# Redesigning a minibinder against a Tumebacillus DUF4362 protein

The surface this binder covers is a stretch of beta strands and neighboring loops on a DUF4362 domain-containing protein from Tumebacillus. The 63-residue minibinder lays two helices against it. All structures and binding outcomes here are predictions, with no affinity measurements behind them.

Target sequence, possibly one domain of the protein: MNMRKFLVLFCFLMLATGCSSTQQYSSETAIQNGDVISEGPKTGNLDKFYKFLSDMESQQPSDVKITRYTKEGDPIFFTMQYDGKKIKVFIDSSKDKFGGGTQTFQCLSIEKDEHAYETEYSLTGCDISSPLNILIVEKK

Starting binder: QPPDEDDYYDEWGFARNYLFLLRQLQQQQAQGQQPPKTPEELYRELKREYREYRREKRRRRAQ

Co-folded model of the target and the binder:
């Protein structure tokens, strides 16, 4: 009974399945929430990242969230809080399908490394005795 | 070669790989094990590989 209803329901389920394959936290949503975003060559809200850098230079407390997307579309969240002396860094990779988790660091500074085709930004002076890349901005 | 999803992964991938491997090193340390590399050694190796990849990719685009 209801072969017509079954076909309609089946098509509706196929549409729902397609919707479930989208990102949980899309880059469009992240931009609207004010996140600095990095999704392949696409960046957004860079003005907020540059404001965070400027606040650090002025020793003003500041915070920024950077959401970086894997090629699979999974977000990795970098939450950084500068208190006027140090940067507390919380990295949430729990949505990365290939090995999620969380990590916390304290760092002293951000270093800018300019190349012909991109600029790299890295946390330095970290308690893990290692730099940490936080953003790569392609030059146009 | 077009600047698409492959370029996207390559530019970010070394930093993502570092985060993944760093967590494994920290878990080994928390279990009382002595990891084979320091975080700085690991980061330097991955960044060197990334920089080599970027140079080779640009060389191929210039051909």
């Amino acid at each position: 009974m209801n072969m017509r209803k079954f076909l309609v329901l089946f098509c509706f389920l196929m549409l729902a399945t397609g919707c479930s394959s989208t990102q949980q936290y899309s880059s469009e949503t992240a931009i609207q929430n004010g996140d600095v975003i990095s999704e392949g060559p696409k960046t957004g809200n860079l003005d907020k990242f540059y404001k965070f850098l400027s606040d650090m230079e002025s020793q003003q407390p500041s915070d920024v969230k950077i959401t970086r997307y894997t090629k699979e579309g999974d977000p990795i969240f970098f939450t950084m809080q500068y208190d006027g002396k140090k940067i507390k860094v919380f990295i949430d990779s729990s949505k990365d399908k290939f090995g999620g988790g969380t990590q916390t660091f304290q760092c002293l500074s951000i270093e800018k490394d300019e190349h012909a085709y991109e600029t790299e930004y890295s946390l330095t002076g970290c308690d893990i005795s290692s730099p940490l890349n936080i953003l790569i901005v392609e030059k146009k | 070669q077009p600047p698409d999803e492959d370029d996207y992964y390559d530019e970010w991938g070394f930093a993502r790989n570092y985060l993944f491997l760093l967590r494994q090193l920290q878990q080994q340390q928390a279990q009382g094990q002595q990891p084979p590399k320091t975080p700085e050694e690991l980061y330097r190796e991955l960044k060197r590989e990334y920089r080599e990849y970027r140079r080779e990719k640009r060389r191929r685009r210039a051909q």

Each candidate adds mutations to the working design, the best binder so far, and is compared with it. Residues belong to the binder unless identified as the target's.

## 1. What do Y9W, Y18F and Y43K do together?

Predicted binding is about the same, so the starting binder remains the working design. On helix 1, Y9 touches target K71, while the larger W9 also covers target E39, G40 and T70. F18 lacks the hydroxyl that bonded to target S130 but stays against target L132. On helix 2, K43 trades tyrosine's contacts with target P131, L132 and N133 for a hydrogen bond to that proline's backbone. The pose shifts, and gains and losses may cancel.

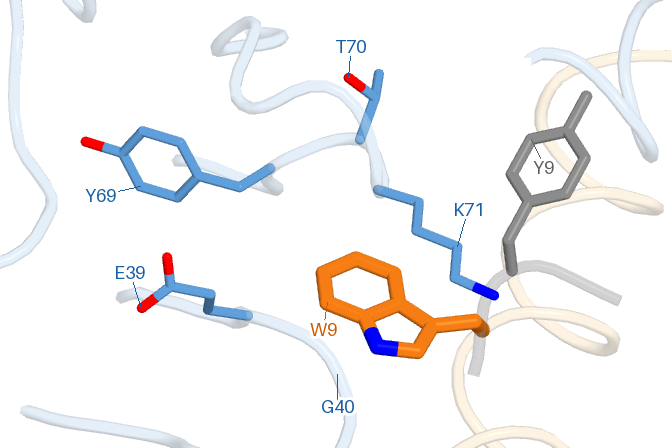
Y9W near target E39, G40, T70 and K71, with the old binder laid onto the new pose, the old side chain gray, the new one orange and target residues blue. Dashes in these pictures mark polar contacts in a single prediction; the text follows the consensus of the predictions, so the two can differ.

## 2. How does the binder fare with Y8R, E11D and Y43H?

Predicted binding is weaker, and the candidate is dropped. R8 adds salt bridges to target E118 and E138, but D11 keeps a negative charge near target E118. H43 moves from tyrosine's site to target S129 and S130. The pose also shifts and Y18 loses its hydrogen bond, so the new salt bridges may not cover the cost.

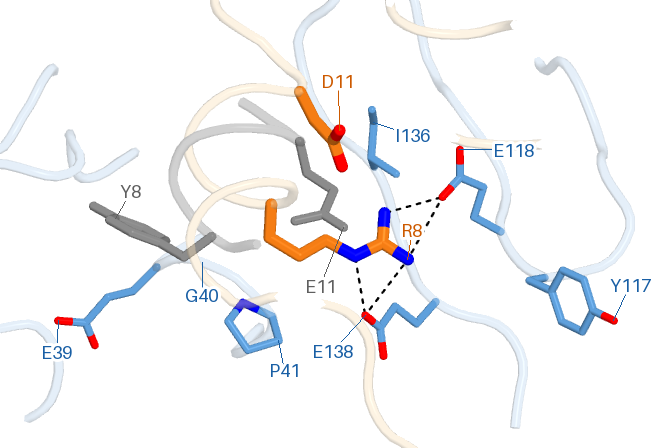
Y8R and E11D near target G40, P41, E118, I136 and E138.

## 3. What comes of E11Y, W12L and N17K?

The set is predicted to be beneficial, and all three mutations enter the working design. E11 sat near the like charges of target E118 and E138. Y11 instead hydrogen bonds to target E138 and the backbone of target R68, and rests against target G40, P41 and I136. The smaller L12 retains target R68 and I76, exchanging target F78 for Y69 and T70. Position 17 has no lasting contact either way. Relief of charge repulsion is a plausible explanation, though no mutation is tested alone.

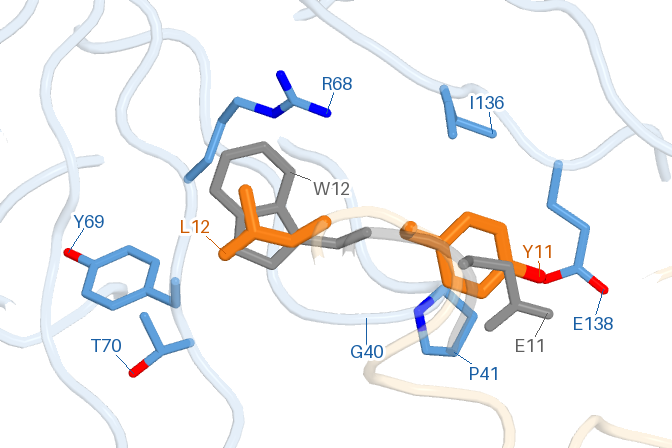
E11Y and W12L among target G40, P41, R68, Y69, T70, I136 and E138.

## 4. Where do Y11W, L19N and Y43D lead?

They are predicted to be neutral, and none is kept. In a shifted pose, W11 gives up tyrosine's hydrogen bonds and lies against target R68 and I76. L19 touched the hydrophobic target residues I91 and L132, whereas N19 only grazes target S93 and Q103. D43 bonds to the backbone of target S130 in place of tyrosine's contacts. New contacts from Y9, Y18 and K47 may compensate.

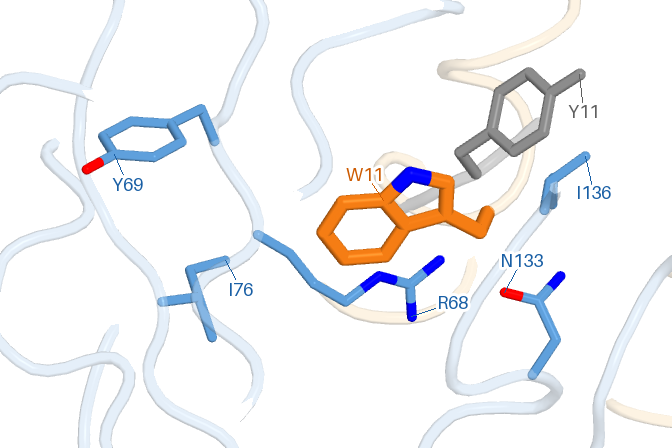
Y11W near target R68, I76 and I136, with the old binder laid onto the new pose.

## 5. What happens with R23N and R54E?

The pair is computed to be unfavorable and is set aside. On helix 1, N23 touches target G100 where arginine reached target Q103. On helix 2, R54 formed a salt bridge with target E118, and E54 puts a like charge there instead. Turning attraction into repulsion is the likelier cost.

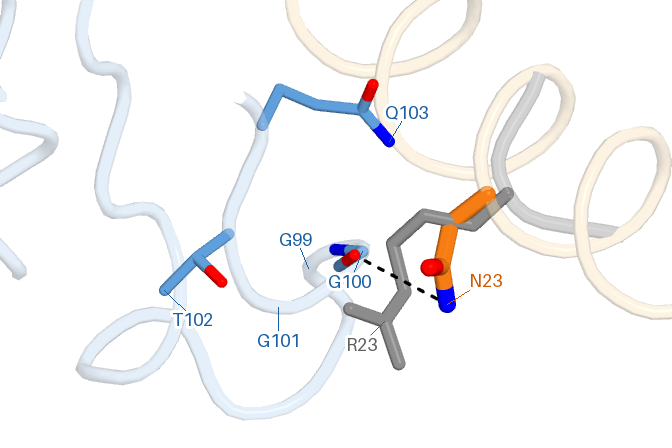
R23N beside target G99, G100, G101 and Q103.

## 6. What is the effect of A15Q and Y50F?

Predicted binding is stronger, and both mutations join the working design. A15 hardly reached the target, while the longer Q15 lies against target L132 and N133 and hydrogen bonds to the latter's backbone. On helix 2, F50 loses tyrosine's bond to target E118 and its contact with target I136. Glutamine offers the more visible gain, but the credit belongs to the pair.

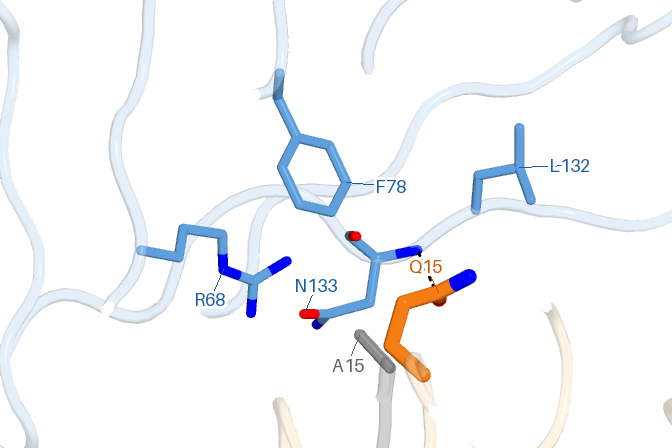
A15Q near target R68, F78, L132 and N133.

## 7. How do Q1D, L12Y and Q26R play out?

They are predicted to be deleterious, so the working design stands. Position 1, in the terminal loop, only brushes target Y117 in either form. R26 adds hydrogen bonds to target Q103 and the backbone of T104, where glutamine hardly touched. Y12 leaves leucine's contacts with target Y69, T70 and I76 for target S38, L135 and I136, and Q15 loses its backbone bond. Vacating leucine's site may outweigh the new hydrogen bonds.

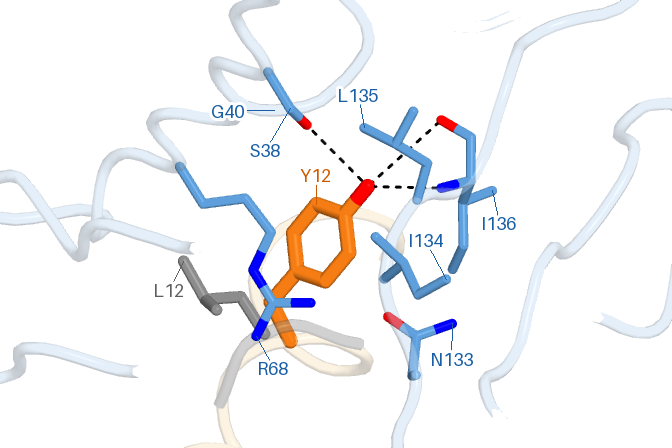
L12Y near target S38, R68, L135 and I136.

## 8. What follows from E5N and L19D?

Predicted binding is much weaker, and neither is retained. E5 touched target P41, and L19 lay against target I91, Q103 and F105. Neither replacement holds a contact, and the pose shifts. Since asparagine at 19 was tolerated in candidate 4, aspartate's charge may matter more than the loss of leucine, as burying a carboxylate beside hydrophobic residues is costly.

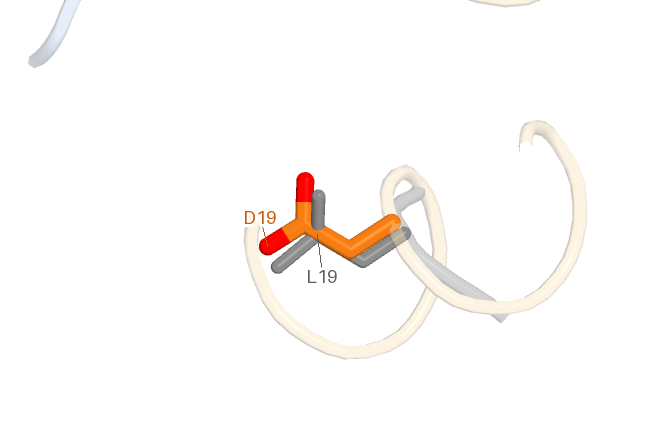
L19D, with the old binder laid onto the new pose.

## 9. What do E5L and K47L bring?

The pair is computed to be strongly unfavorable and is discarded. L5 touches target P41 just as glutamate did. On helix 2, L47 cannot replace lysine's salt bridge with target E120, and Y8 and Y11 also lose interactions with the target's glutamates. The loss probably centers on this acidic patch.

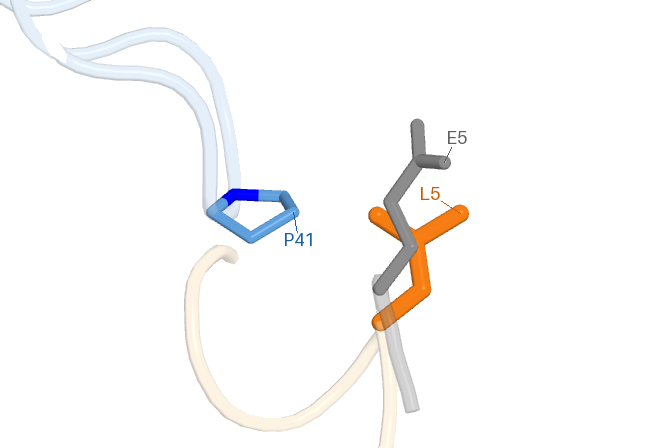
E5L beside target P41.

## 10. How does the design respond to Q15A, Q28L and Q31N?

Predicted binding is essentially unchanged, and the working design keeps its glutamines. Positions 28 and 31 have no steady target contact before or after. A15 gives up the backbone bond to target N133 and only skims the surface, while L19 regains target L132. Q15 therefore looks dispensable, a reason not to credit it alone for candidate 6.

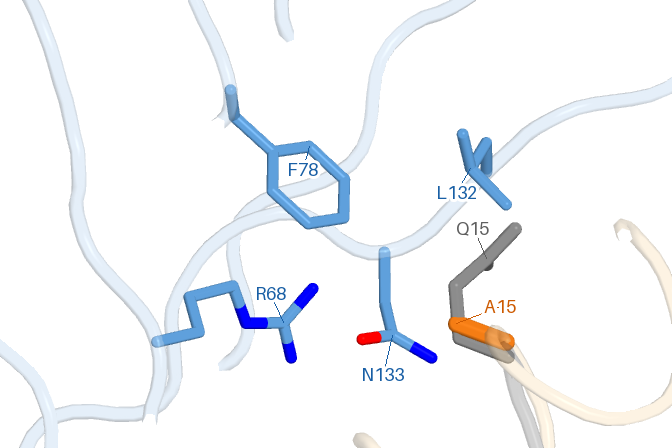
Q15A near target R68, F78, L132 and N133.

## 11. What results from Y8R and R54D?

Predicted binding is far weaker, and both are rejected. R8 keeps tyrosine's neighbors and adds salt bridges to target E118 and E138. However, D54 loses arginine's bridge to target E118, and Y11 loses its contacts with target E118 and E120. Both mutations echo earlier setbacks, and new salt bridges at 8 do not appear to replace the existing arrangement.

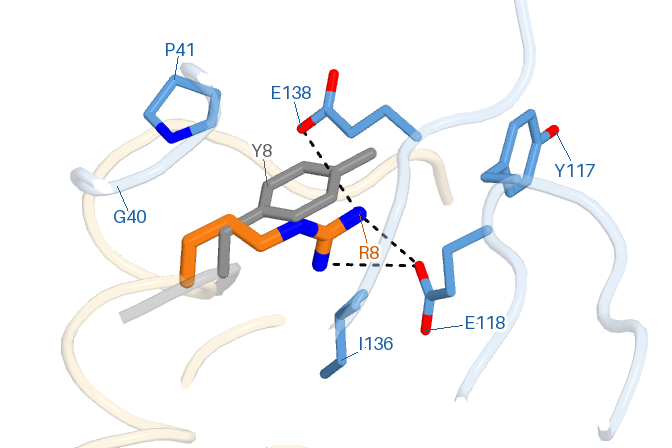
Y8R near target G40, P41, E118, I136 and E138.

## 12. What about Q15Y, Y18H and L19F?

This set is predicted to be strongly deleterious and goes no further. Y15 trades the bond to target N133 for contacts with target F78 and I91, while F19 retains only target Q103. H18 loses tyrosine's hold on target I128, S130 and L132. The ring at 15 may crowd position 19 away from target I91, compounding the loss at 18.

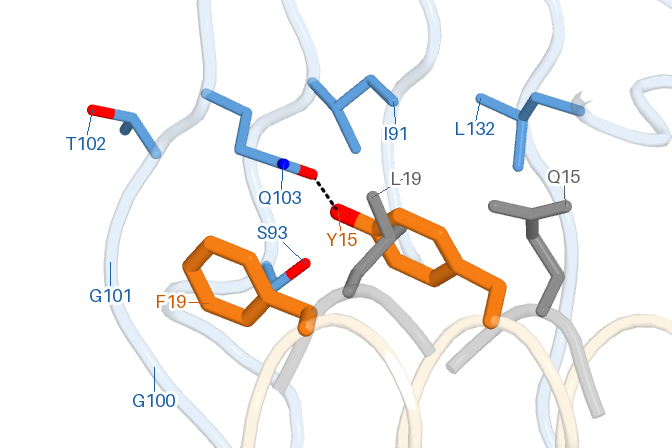
Q15Y and L19F among target I91, S93, Q103 and L132.

## 13. Where do R23L and Y43W leave the binder?

The pair is predicted to be neutral and is not adopted. L23 replaces arginine's hydrogen bond to the backbone of target G100 with contacts to target G100 and Q103. W43 covers target S130 and P131 as tyrosine did. Both positions seem to allow some latitude.

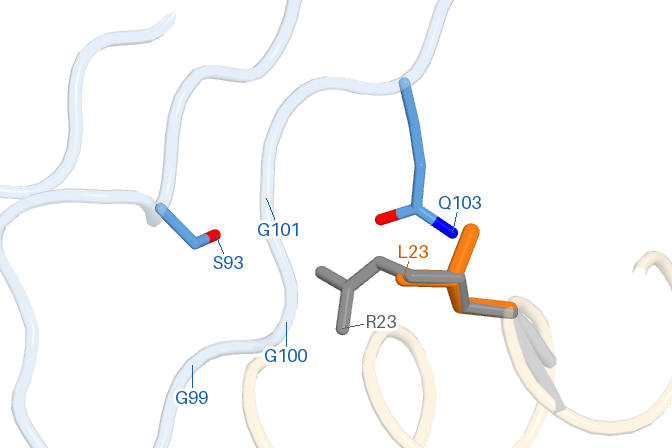
R23L near target G99, G100 and Q103.

## 14. What happens with Q1K and R16H?

They are computed to be highly unfavorable, leaving the working design intact. K1 loses only a faint touch on target Y117. R16 lay against target T70 and F98 and formed salt bridges with target E72 and D96. The shorter, mostly uncharged H16 meets target I91 and S93 instead, and the pose shifts. The lost salt bridges are the probable cause.

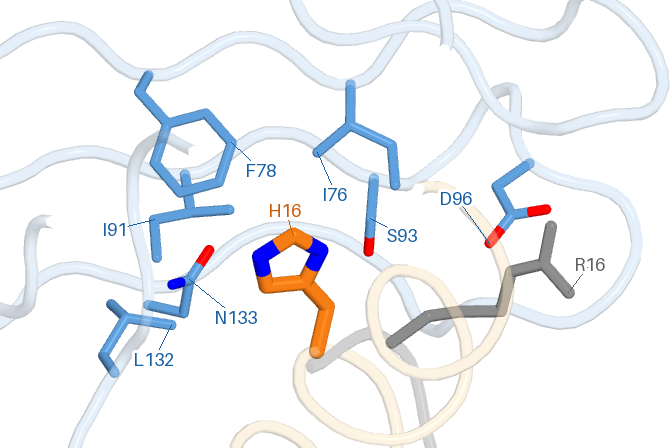
R16H near target I91, S93 and D96.

## 15. How do L12Q and F20Y fare?

Predicted binding is weaker, so neither is carried forward. Q12 hydrogen bonds to the backbone of target Y69 and still touches target T70, but loses leucine's contacts with target R68 and I76. Y20 settles against target G99, which phenylalanine only grazed. A polar amide may suit the site beside target I76 less well than leucine does.

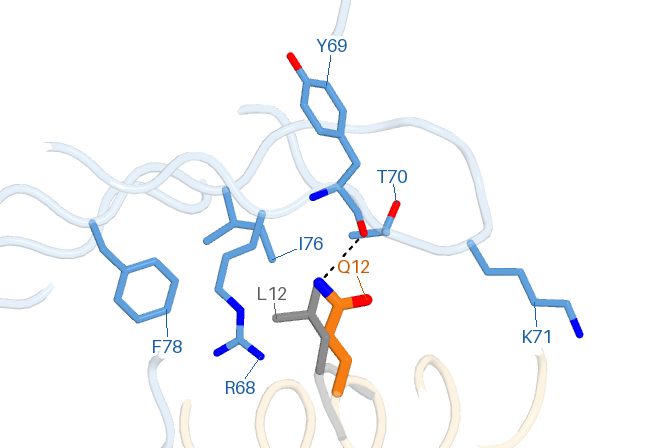
L12Q among target R68, Y69, T70 and I76.

## 16. What do Y11H and L19W do?

The combination is predicted to be deleterious and is left behind. H11 hydrogen bonds to target E120, where tyrosine bonded to target E118. W19 keeps target I91 and Q103 but exchanges target F105 for I76. The bulky ring may disturb its neighbors, though these contacts do not clearly explain the decline.

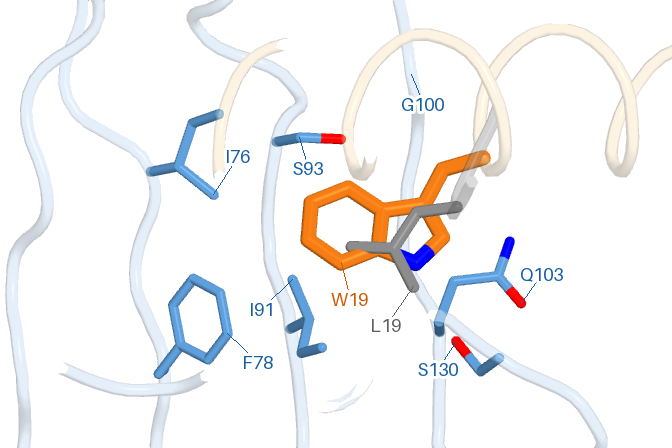
L19W near target I76, I91 and Q103.

## 17. What comes of R16Y and Y18S?

Predicted binding is much weaker, and the candidate is dropped. Y16 touches target I76, S93 and G99 but cannot form arginine's salt bridges. The small S18 loses tyrosine's contacts with target I128, S130 and L132. Either loss could matter, and each echoes an earlier candidate.

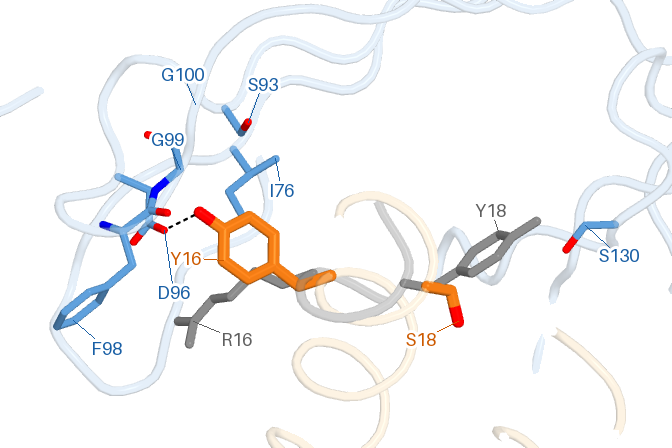
R16Y and Y18S near target I76, S93, D96, G99 and S130.

## The final design and what the target favors

The best design overall is candidate 6, carrying E11Y, W12L, A15Q, N17K and Y50F. Its predicted binding is far stronger than the starting binder's, and its interface is modelled with confidence.

Final binder: QPPDEDDYYDYLGFQRKYLFLLRQLQQQQAQGQQPPKTPEELYRELKREFREYRREKRRRRAQ

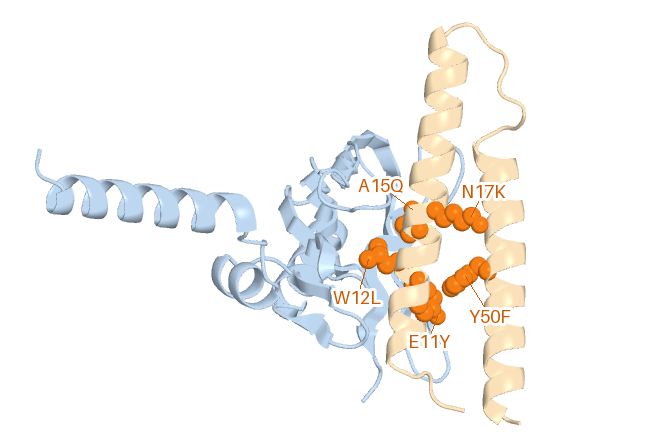
The final complex, with the target pale blue, the binder pale orange and side chains that differ from the start as orange spheres.

Because mutations always came in groups, preferences at single positions are inferences. Helix 1 carries most of the interface. The predictions favor tyrosine at 8 over target G40, P41 and I136, an uncharged aromatic at 11 (tyrosine or tryptophan) and leucine at 12 beside target I76. At 18 they favor tyrosine or phenylalanine against target L132. Leucine suits 19, near target I91 and F105, although asparagine is tolerated in a shifted pose.

The predictions also favor positive charges facing the target's acids: R16 for target E72 and D96 and, from helix 2, K47 for target E120 and R54 for target E118. Positions 15, 23 and 43 accept some variety.

They disfavor acids at 11, 19 and 54, arginine at 8, histidine or serine at 18, larger rings at 12 and 19, and giving up the existing salt bridges at 16, 47 and 54.